Q: The target is the flagellar biosynthesis regulator FlaF from Thiobacillus sp.

Target sequence: MSAQNSTGQARHRVHPYEGMISEVAQLDNIAIRLLKVQQQWNDPNRVSQLADVLAASREVWHGIQTALAENALAVPLEVQHNLLILSVYADGKISACEAEPSTEGVGSLAALTRTLAGSLKEWRVAA

Starting minibinder: MKKNKFVEIIKEVLKDDPDLLEELLERAKNSGGKRRDFYIRAAERLSSYGYPDVEKVIKELKK

Predicted starting complex, target first:
Amino acid sequence: MSAQNSTGQARHRVHPYEGMISEVAQLDNIAIRLLKVQQQWNDPNRVSQLADVLAASREVWHGIQTALAENALAVPLEVQHNLLILSVYADGKISACEAEPSTEGVGSLAALTRTLAGSLKEWRVAA
Amino acid sequence: MKKNKFVEIIKEVLKDDPDLLEELLERAKNSGGKRRDFYIRAAERLSSYGYPDVEKVIKELKK
């Protein structure tokens, strides 16, 4: 829904500080949701909650990939290439969690997600 | 120093997924246009981190 190839609507991303603001916020939210699923692994709703957050995570990363391919993110080229590498890795981790759900895998994905969101925030502030 | 932080993250990722380059190449094969170009450039970027088999794989993509 959010990333239906809306490339012509990336005008708010022209300003350097505003680059990836939406994506970083979504990654932060996803990390929080993943940690909640991990902490409540025996919740009767775990299966649907995990499926929902994994789908949201995949959409955020696919949106990042699309923006990178359209050169719609105002970040240095080296950061763009690294994000694409990491997006492919993230897709793999998401698929692993879908195929073999575990507290360890969900926790690992949450940690990766938080670390990437934090690194992106640090890049924007330091620039 | 932003590029250095990503290098450390990517090194940890490569320990966890040593076949990441092949995953990038598979995506390139299944993509066209700008997406294909970006996957190829990402594979080239991995070579700058000392990924030992990346040169062979990039050569296959550029054919």
């Amino acid at each position: 829904m959010s990333a239906q190839n809306s490339t012509g609507q990336a005008r708010h991303r022209v300003h350097p500080y505003e680059g990836m603001i939406s994506e970083v916020a979504q990654l932060d939210n996803i990390a929080i949701r993943l940690l909640k699923v991990q902490q409540q692994w025996n919740d009767p709703n775990r299966v649907s909650q995990l499926a929902d957050v994994l789908a949201a995570s995949r959409e955020v990363w696919h949106g990042i990939q699309t923006a990178l391919a359209e050169n719609a993110l105002a970040v240095p080229l080296e950061v763009q290439h690294n994000l694409l590498i990491l997006s492919v890795y993230a897709d793999g981790k998401i698929s692993a969690c879908e195929a073999e759900p575990s507290t360890e895998g969900v926790g690992s994905l949450a940690a990766l997600t938080r670390t990437l969101a934090g690194s992106l925030k640090e890049w924007r502030v330091a620039a | 120093m932003k590029k250095n932080k990503f290098v450390e993250i990517i090194k940890e990722v490569l320990k966890d997924d040593p076949d990441l380059l092949e995953e990038l190449l598979e995506r390139a094969k299944n993509s066209g246009g700008k997406r294909r170009d970006f996957y190829i450039r990402a594979a080239e970027r991995l070579s700058s981190y000392g990924y030992p088999d990346v040169e062979k794989v990039i050569k296959e993509l550029k054919k």

A: All structures and binding outcomes here are computed predictions, not measurements.

Q: What does the first step, F38L in the binder's third helix, do?

A: It is predicted to strengthen binding, so this variant becomes the template, the design on which further changes are made. Phe38 rests against the target's Leu68, Ala69 and Leu84, and leucine keeps only Leu68 and Ala69, suggesting that this patch does not need a bulky ring. The binder's Arg45 also shifts its hydrogen bond from target Asn82 to His81.

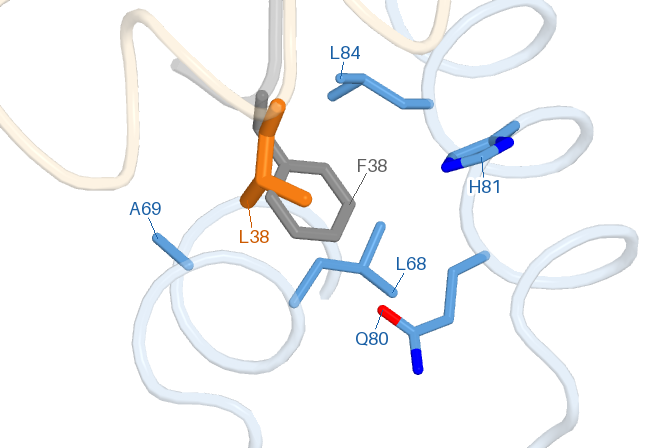
F38L, with the old side chain in gray, the new one in orange and target residues including Leu68, Ala69 and Leu84 in blue. These views use one predicted model apiece and draw its polar contacts as dashes; the text goes by what most predictions agree on, which may be fewer bonds.

Q: What about I10Y, in the first helix?

A: This change is predicted to weaken binding, and Ile10 stays. Tyrosine meets the same target residues, Asn82, Ile85 and Leu86, and even adds a hydrogen bond to Asn82. A compact aliphatic side chain probably fits this largely hydrophobic spot better than a large ring with a polar tip.

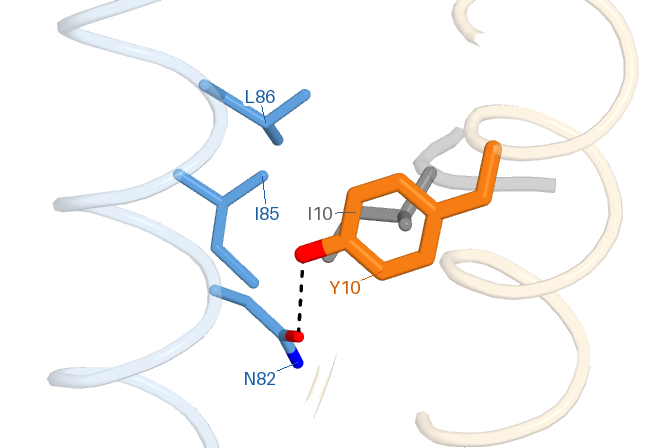
I10Y beside the target's Asn82, Ile85 and Leu86.

Q: And V13I, a turn further along?

A: Predicted binding is essentially unchanged, so the template keeps Val13. Either side chain leans on the target's Tyr89, and the extra carbon finds no new partner.

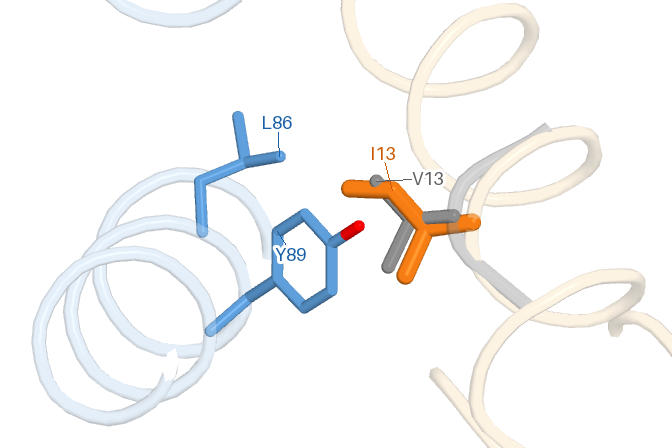
V13I with target residues Leu86 and Tyr89.

Q: How does D16E fare at the end of that helix?

A: It makes little difference to predicted binding and is not kept. Like aspartate, glutamate forms a hydrogen bond with the target's Tyr89 and a salt bridge with its Lys93, though it no longer lies snugly against the tyrosine. Either length of acid appears to serve.

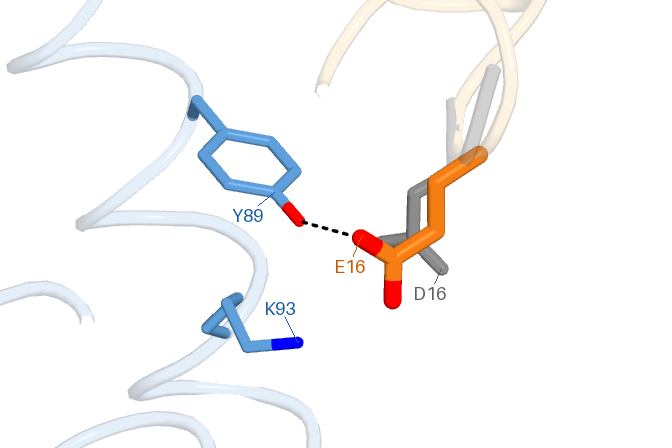
D16E near Tyr89 and Lys93 of the target.

Q: What happens with Y39N, in the third helix?

A: Binding is predicted to weaken, so Tyr39 remains. The tyrosine sits against the target's Leu84, which the shorter, polar asparagine only grazes. Lost hydrophobic contact is the likely cost.

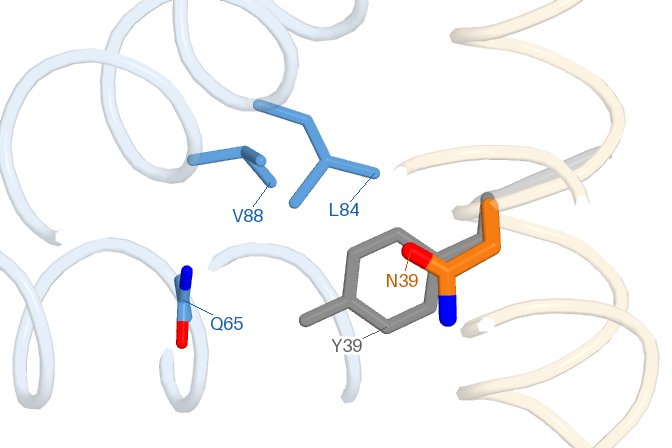
Y39N with the target's Gln65, Leu84 and Val88.

Q: What does R27I do in the second helix?

A: It leaves predicted binding about level, and the template retains Arg27. Isoleucine gives up the salt bridge to target Asp91 but still touches Val88, while the binder's Ala42 gains contact with target His81. That salt bridge seems dispensable here.

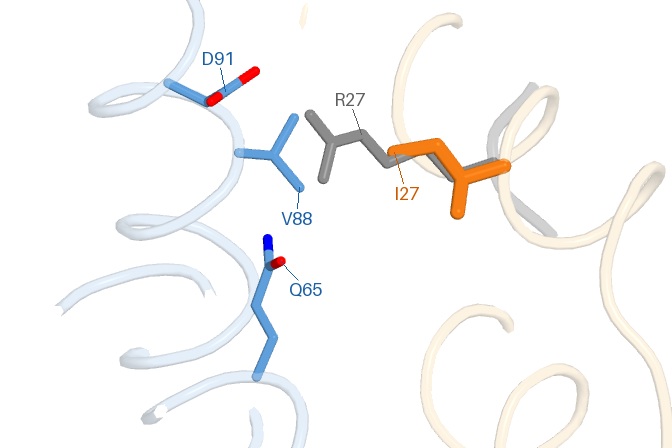
R27I alongside target Gln65, Val88 and Asp91.

Q: And L20R, earlier in the same helix?

A: Arginine there is predicted to weaken binding and is dropped. Leu20 lies across the target's Val88 and Tyr89, whereas arginine keeps only Tyr89. The binder's Asp16 also loses its hold on Tyr89, and its Leu24 parts from target Ile85. A long, charged side chain in this hydrophobic patch apparently unsettles its neighbours too.

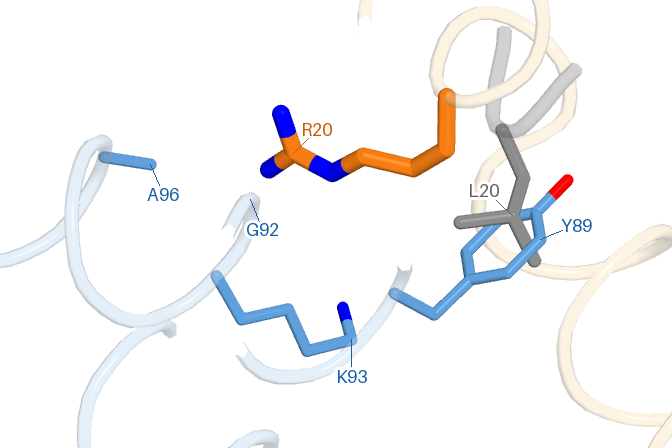
L20R, with the old binder laid onto the new pose, near target Tyr89, Gly92, Lys93 and Ala96.

Q: What comes of pairing L24Q in the second helix with R35A in the third?

A: Together they are predicted to weaken binding greatly, and neither is kept. In the template, Leu24 covers the target's Ile85 and Val88, while Arg35 hydrogen-bonds to target Thr66 and touches Ala69. The variant cannot be placed reliably on FlaF, so its contacts are unknown. Losing either set of interactions could be responsible.

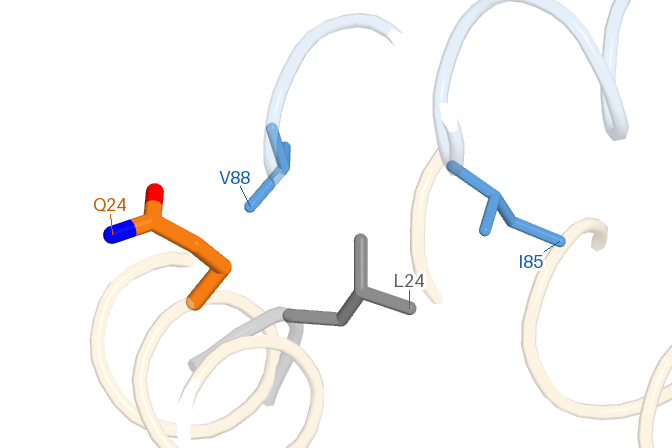
L24Q, with the variant laid onto the earlier design's pose, beside target Ile85 and Val88.

Q: How about F6L in the first helix together with L38S in the third?

A: This pair is predicted to strengthen binding, and both changes enter the template. Leu6 keeps phenylalanine's contacts with target Asn82 and Leu86, trading Ser119 and Leu120 for Val79. Ser38 only brushes target Ala69 and Leu84, where leucine rested on Leu68 and Ala69. The binder's Ile9 and Arg45 gain contact with target Leu86 and Ile85, respectively. Smaller side chains may let the helices settle better, but neither change can be credited alone.

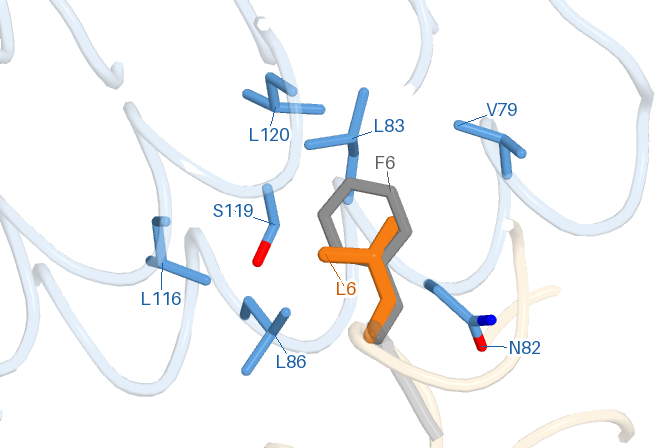
F6L among target residues including Val79, Asn82, Leu86 and Leu120.

Q: What do R35L and R45T, both in the third helix, do together?

A: They are predicted to weaken binding, so the template stands. Leu35 touches target Ala69 just as arginine does. Thr45 preserves the hydrogen bond to target His81 and the contacts with His81 and Ile85, but no longer reaches Glu78. That points toward position 45, although this step cannot separate the changes.

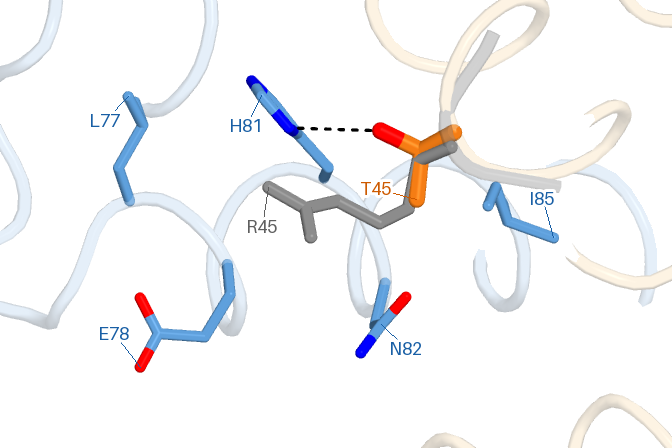
R45T, from the paired change, with target Glu78, His81, Asn82 and Ile85.

Q: What about A42Q, in the middle of that helix?

A: A large weakening of binding is predicted, and Ala42 stays. Its methyl group sits against the target's Leu84, and the glutamine variant yields no dependable bound arrangement. There is probably too little room between the helices for a longer side chain.

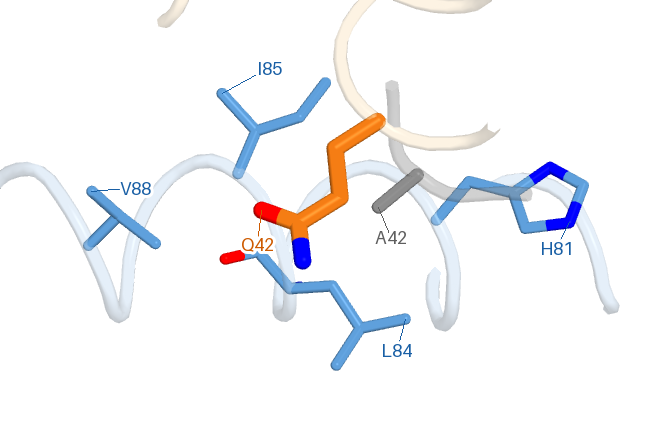
A42Q with the target's His81, Leu84, Ile85 and Val88.

Q: And R45T by itself?

A: Alone it is also predicted to weaken binding and is set aside. Threonine again holds target His81 and Ile85 while losing Glu78, an acid that may favor arginine's positive charge nearby. This change could therefore explain the earlier pair's result without any help from R35L.

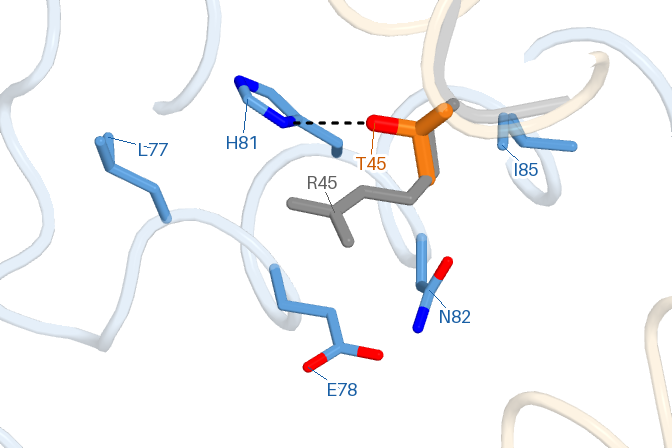
R45T alone, beside target Glu78, His81, Asn82 and Ile85.

Q: How does R45S compare with the template?

A: Serine is predicted to weaken binding as well, so it is not adopted. It loses target Glu78 and the hydrogen bond to His81, and scarcely reaches His81 or Ile85. Elsewhere, binder Arg35 gains a salt bridge to target Glu70, and binder Ser38 a hydrogen bond to the backbone of target Ala69, but these apparently do not compensate.

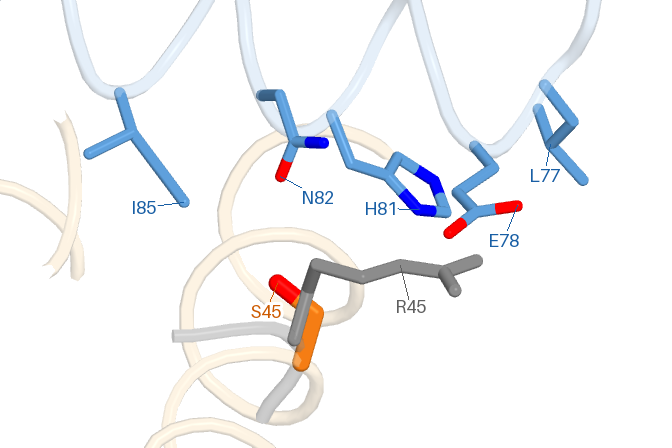
R45S near Glu78, His81, Asn82 and Ile85 of the target.

Q: What does K3W do, near the binder's amino terminus?

A: The prediction is weaker binding, and Lys3 is retained. The lysine has no lasting contact with FlaF, and tryptophan merely skims target Glu78. The binder's third helix gains contacts near its start, but its Arg45 loses target Ile85 and the hydrogen bond to His81, so the cost may be indirect.

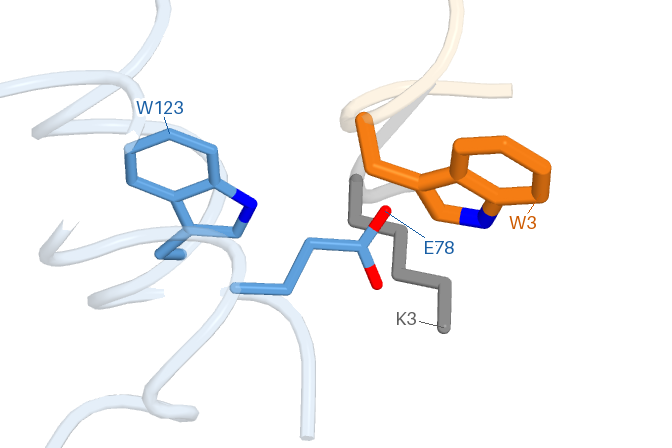
K3W with target residues Glu78 and Trp123.

Q: And I9V, also in the first helix?

A: Trimming this side chain is predicted to weaken binding, so Ile9 stays. Isoleucine spans the target's Leu86, Thr115 and Leu116, while valine reaches only Leu86. The extra carbon seems to help it bridge neighbouring target helices.

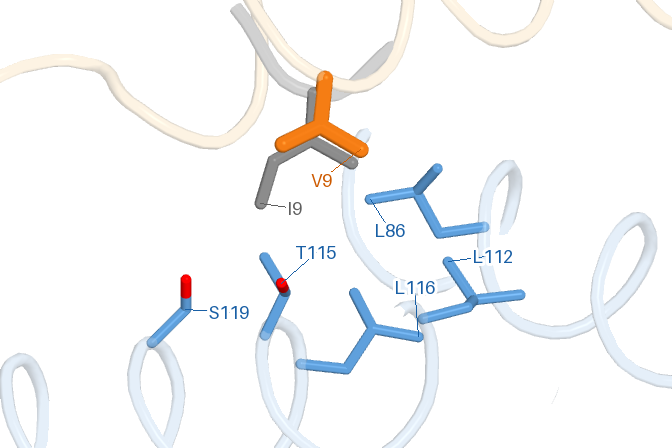
I9V among target residues including Leu86, Thr115 and Leu116.

Q: What happens when I10H is combined with S38Y?

A: Binding is predicted to weaken sharply, and both are discarded. His10 gains a hydrogen bond to target Asn82 but loses isoleucine's contact with Leu86. Tyr38 leans on target Leu68 in place of serine's light touch on Ala69 and Leu84, and the binder's Tyr49 loses its hydrogen bond to Asn82. Earlier steps disfavor rings at both changed positions, so either or both could contribute.

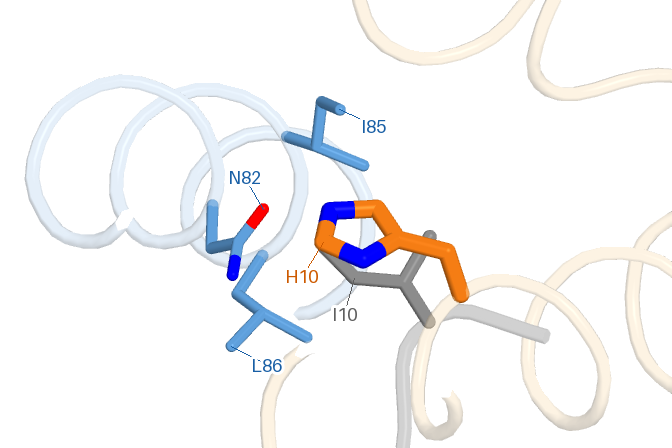
I10H beside the target's Asn82, Ile85 and Leu86.

Q: How does A42F fare?

A: It is predicted to weaken binding severely, leaving the template as it is. Alanine fits against target Leu84, but with phenylalanine no trustworthy placement emerges. Since polar glutamine and hydrophobic phenylalanine fare alike, size is the likely problem.

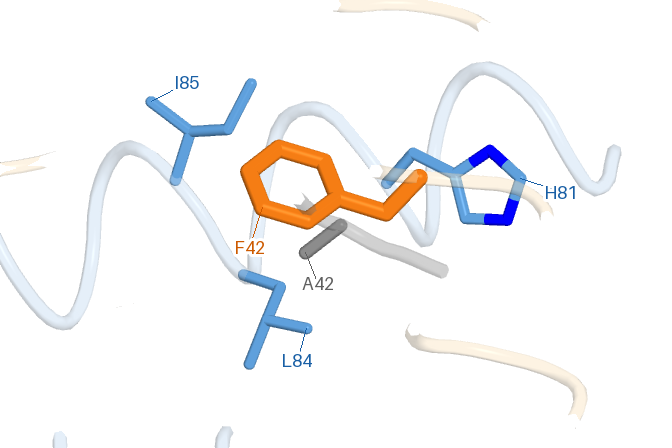
A42F with target His81, Leu84 and Ile85.

Q: What about R45N?

A: Asparagine is predicted to strengthen binding and joins the template. It exchanges arginine's contacts with target Glu78, His81 and Ile85 for a hydrogen bond to Asn82. Its amide may suit that partner, which neither threonine nor serine engages. Other shifts may matter too: binder Lys34 and Arg35 now meet target Glu70, and Lys34 also meets Asn71, while binder Ile9 loses target Leu86 and Thr115.

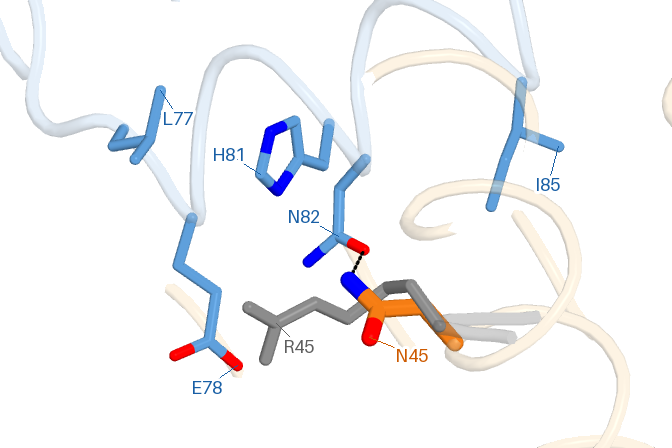
R45N alongside the target's Glu78, His81, Asn82 and Ile85.

Q: Which design is best overall?

A: It is the one carrying F6L, F38S and R45N relative to the start. Together these changes are predicted to strengthen binding greatly, and the interface is modelled with confidence.

Final sequence: MKKNKLVEIIKEVLKDDPDLLEELLERAKNSGGKRRDSYIRAAENLSSYGYPDVEKVIKELKK

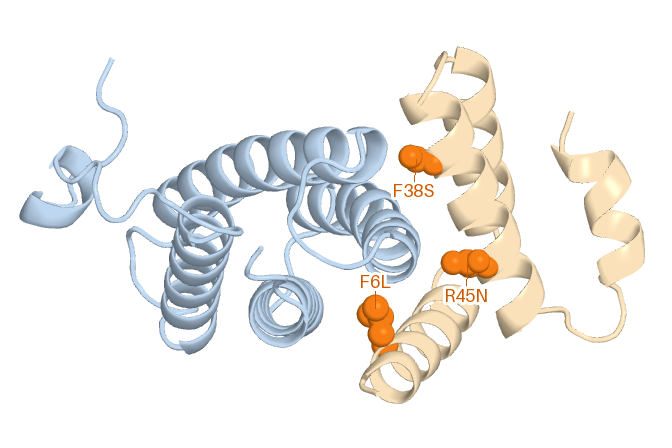
The whole final complex, with the target in pale blue, the binder in pale orange and side chains that differ from the start as orange spheres.

Q: What does this target want from a binder?

A: The predictions favor a hydrophobic face laid along the target helix that carries Leu84, Ile85, Leu86, Val88 and Tyr89. On the binder, that means aliphatic side chains at Ile10 and Leu20, a large one such as Tyr39, and a very small one at Ala42. Leu6 and Leu24 belong to this face too, though neither is changed alone, and position 13 accepts valine or isoleucine. Isoleucine is preferred to valine at position 9, although it has no steady contact in the final complex.

Around that face, the favored design has binder Asn45 and Tyr49 hydrogen-bonding to target Asn82, and an acid at binder position 16 meeting target Tyr89 and Lys93. Position 38 appears to prefer something smaller than an aromatic ring, and the final Ser38 hydrogen-bonds to target Asn71 and the backbone of Ala69.

The predictions argue against bulk at binder position 42, polar rings at 10, arginine at 20, asparagine at 39, tryptophan at 3, and serine or threonine at 45. They also suggest that an added hydrogen bond is no gain in itself, because the side chain making it must also fit its site.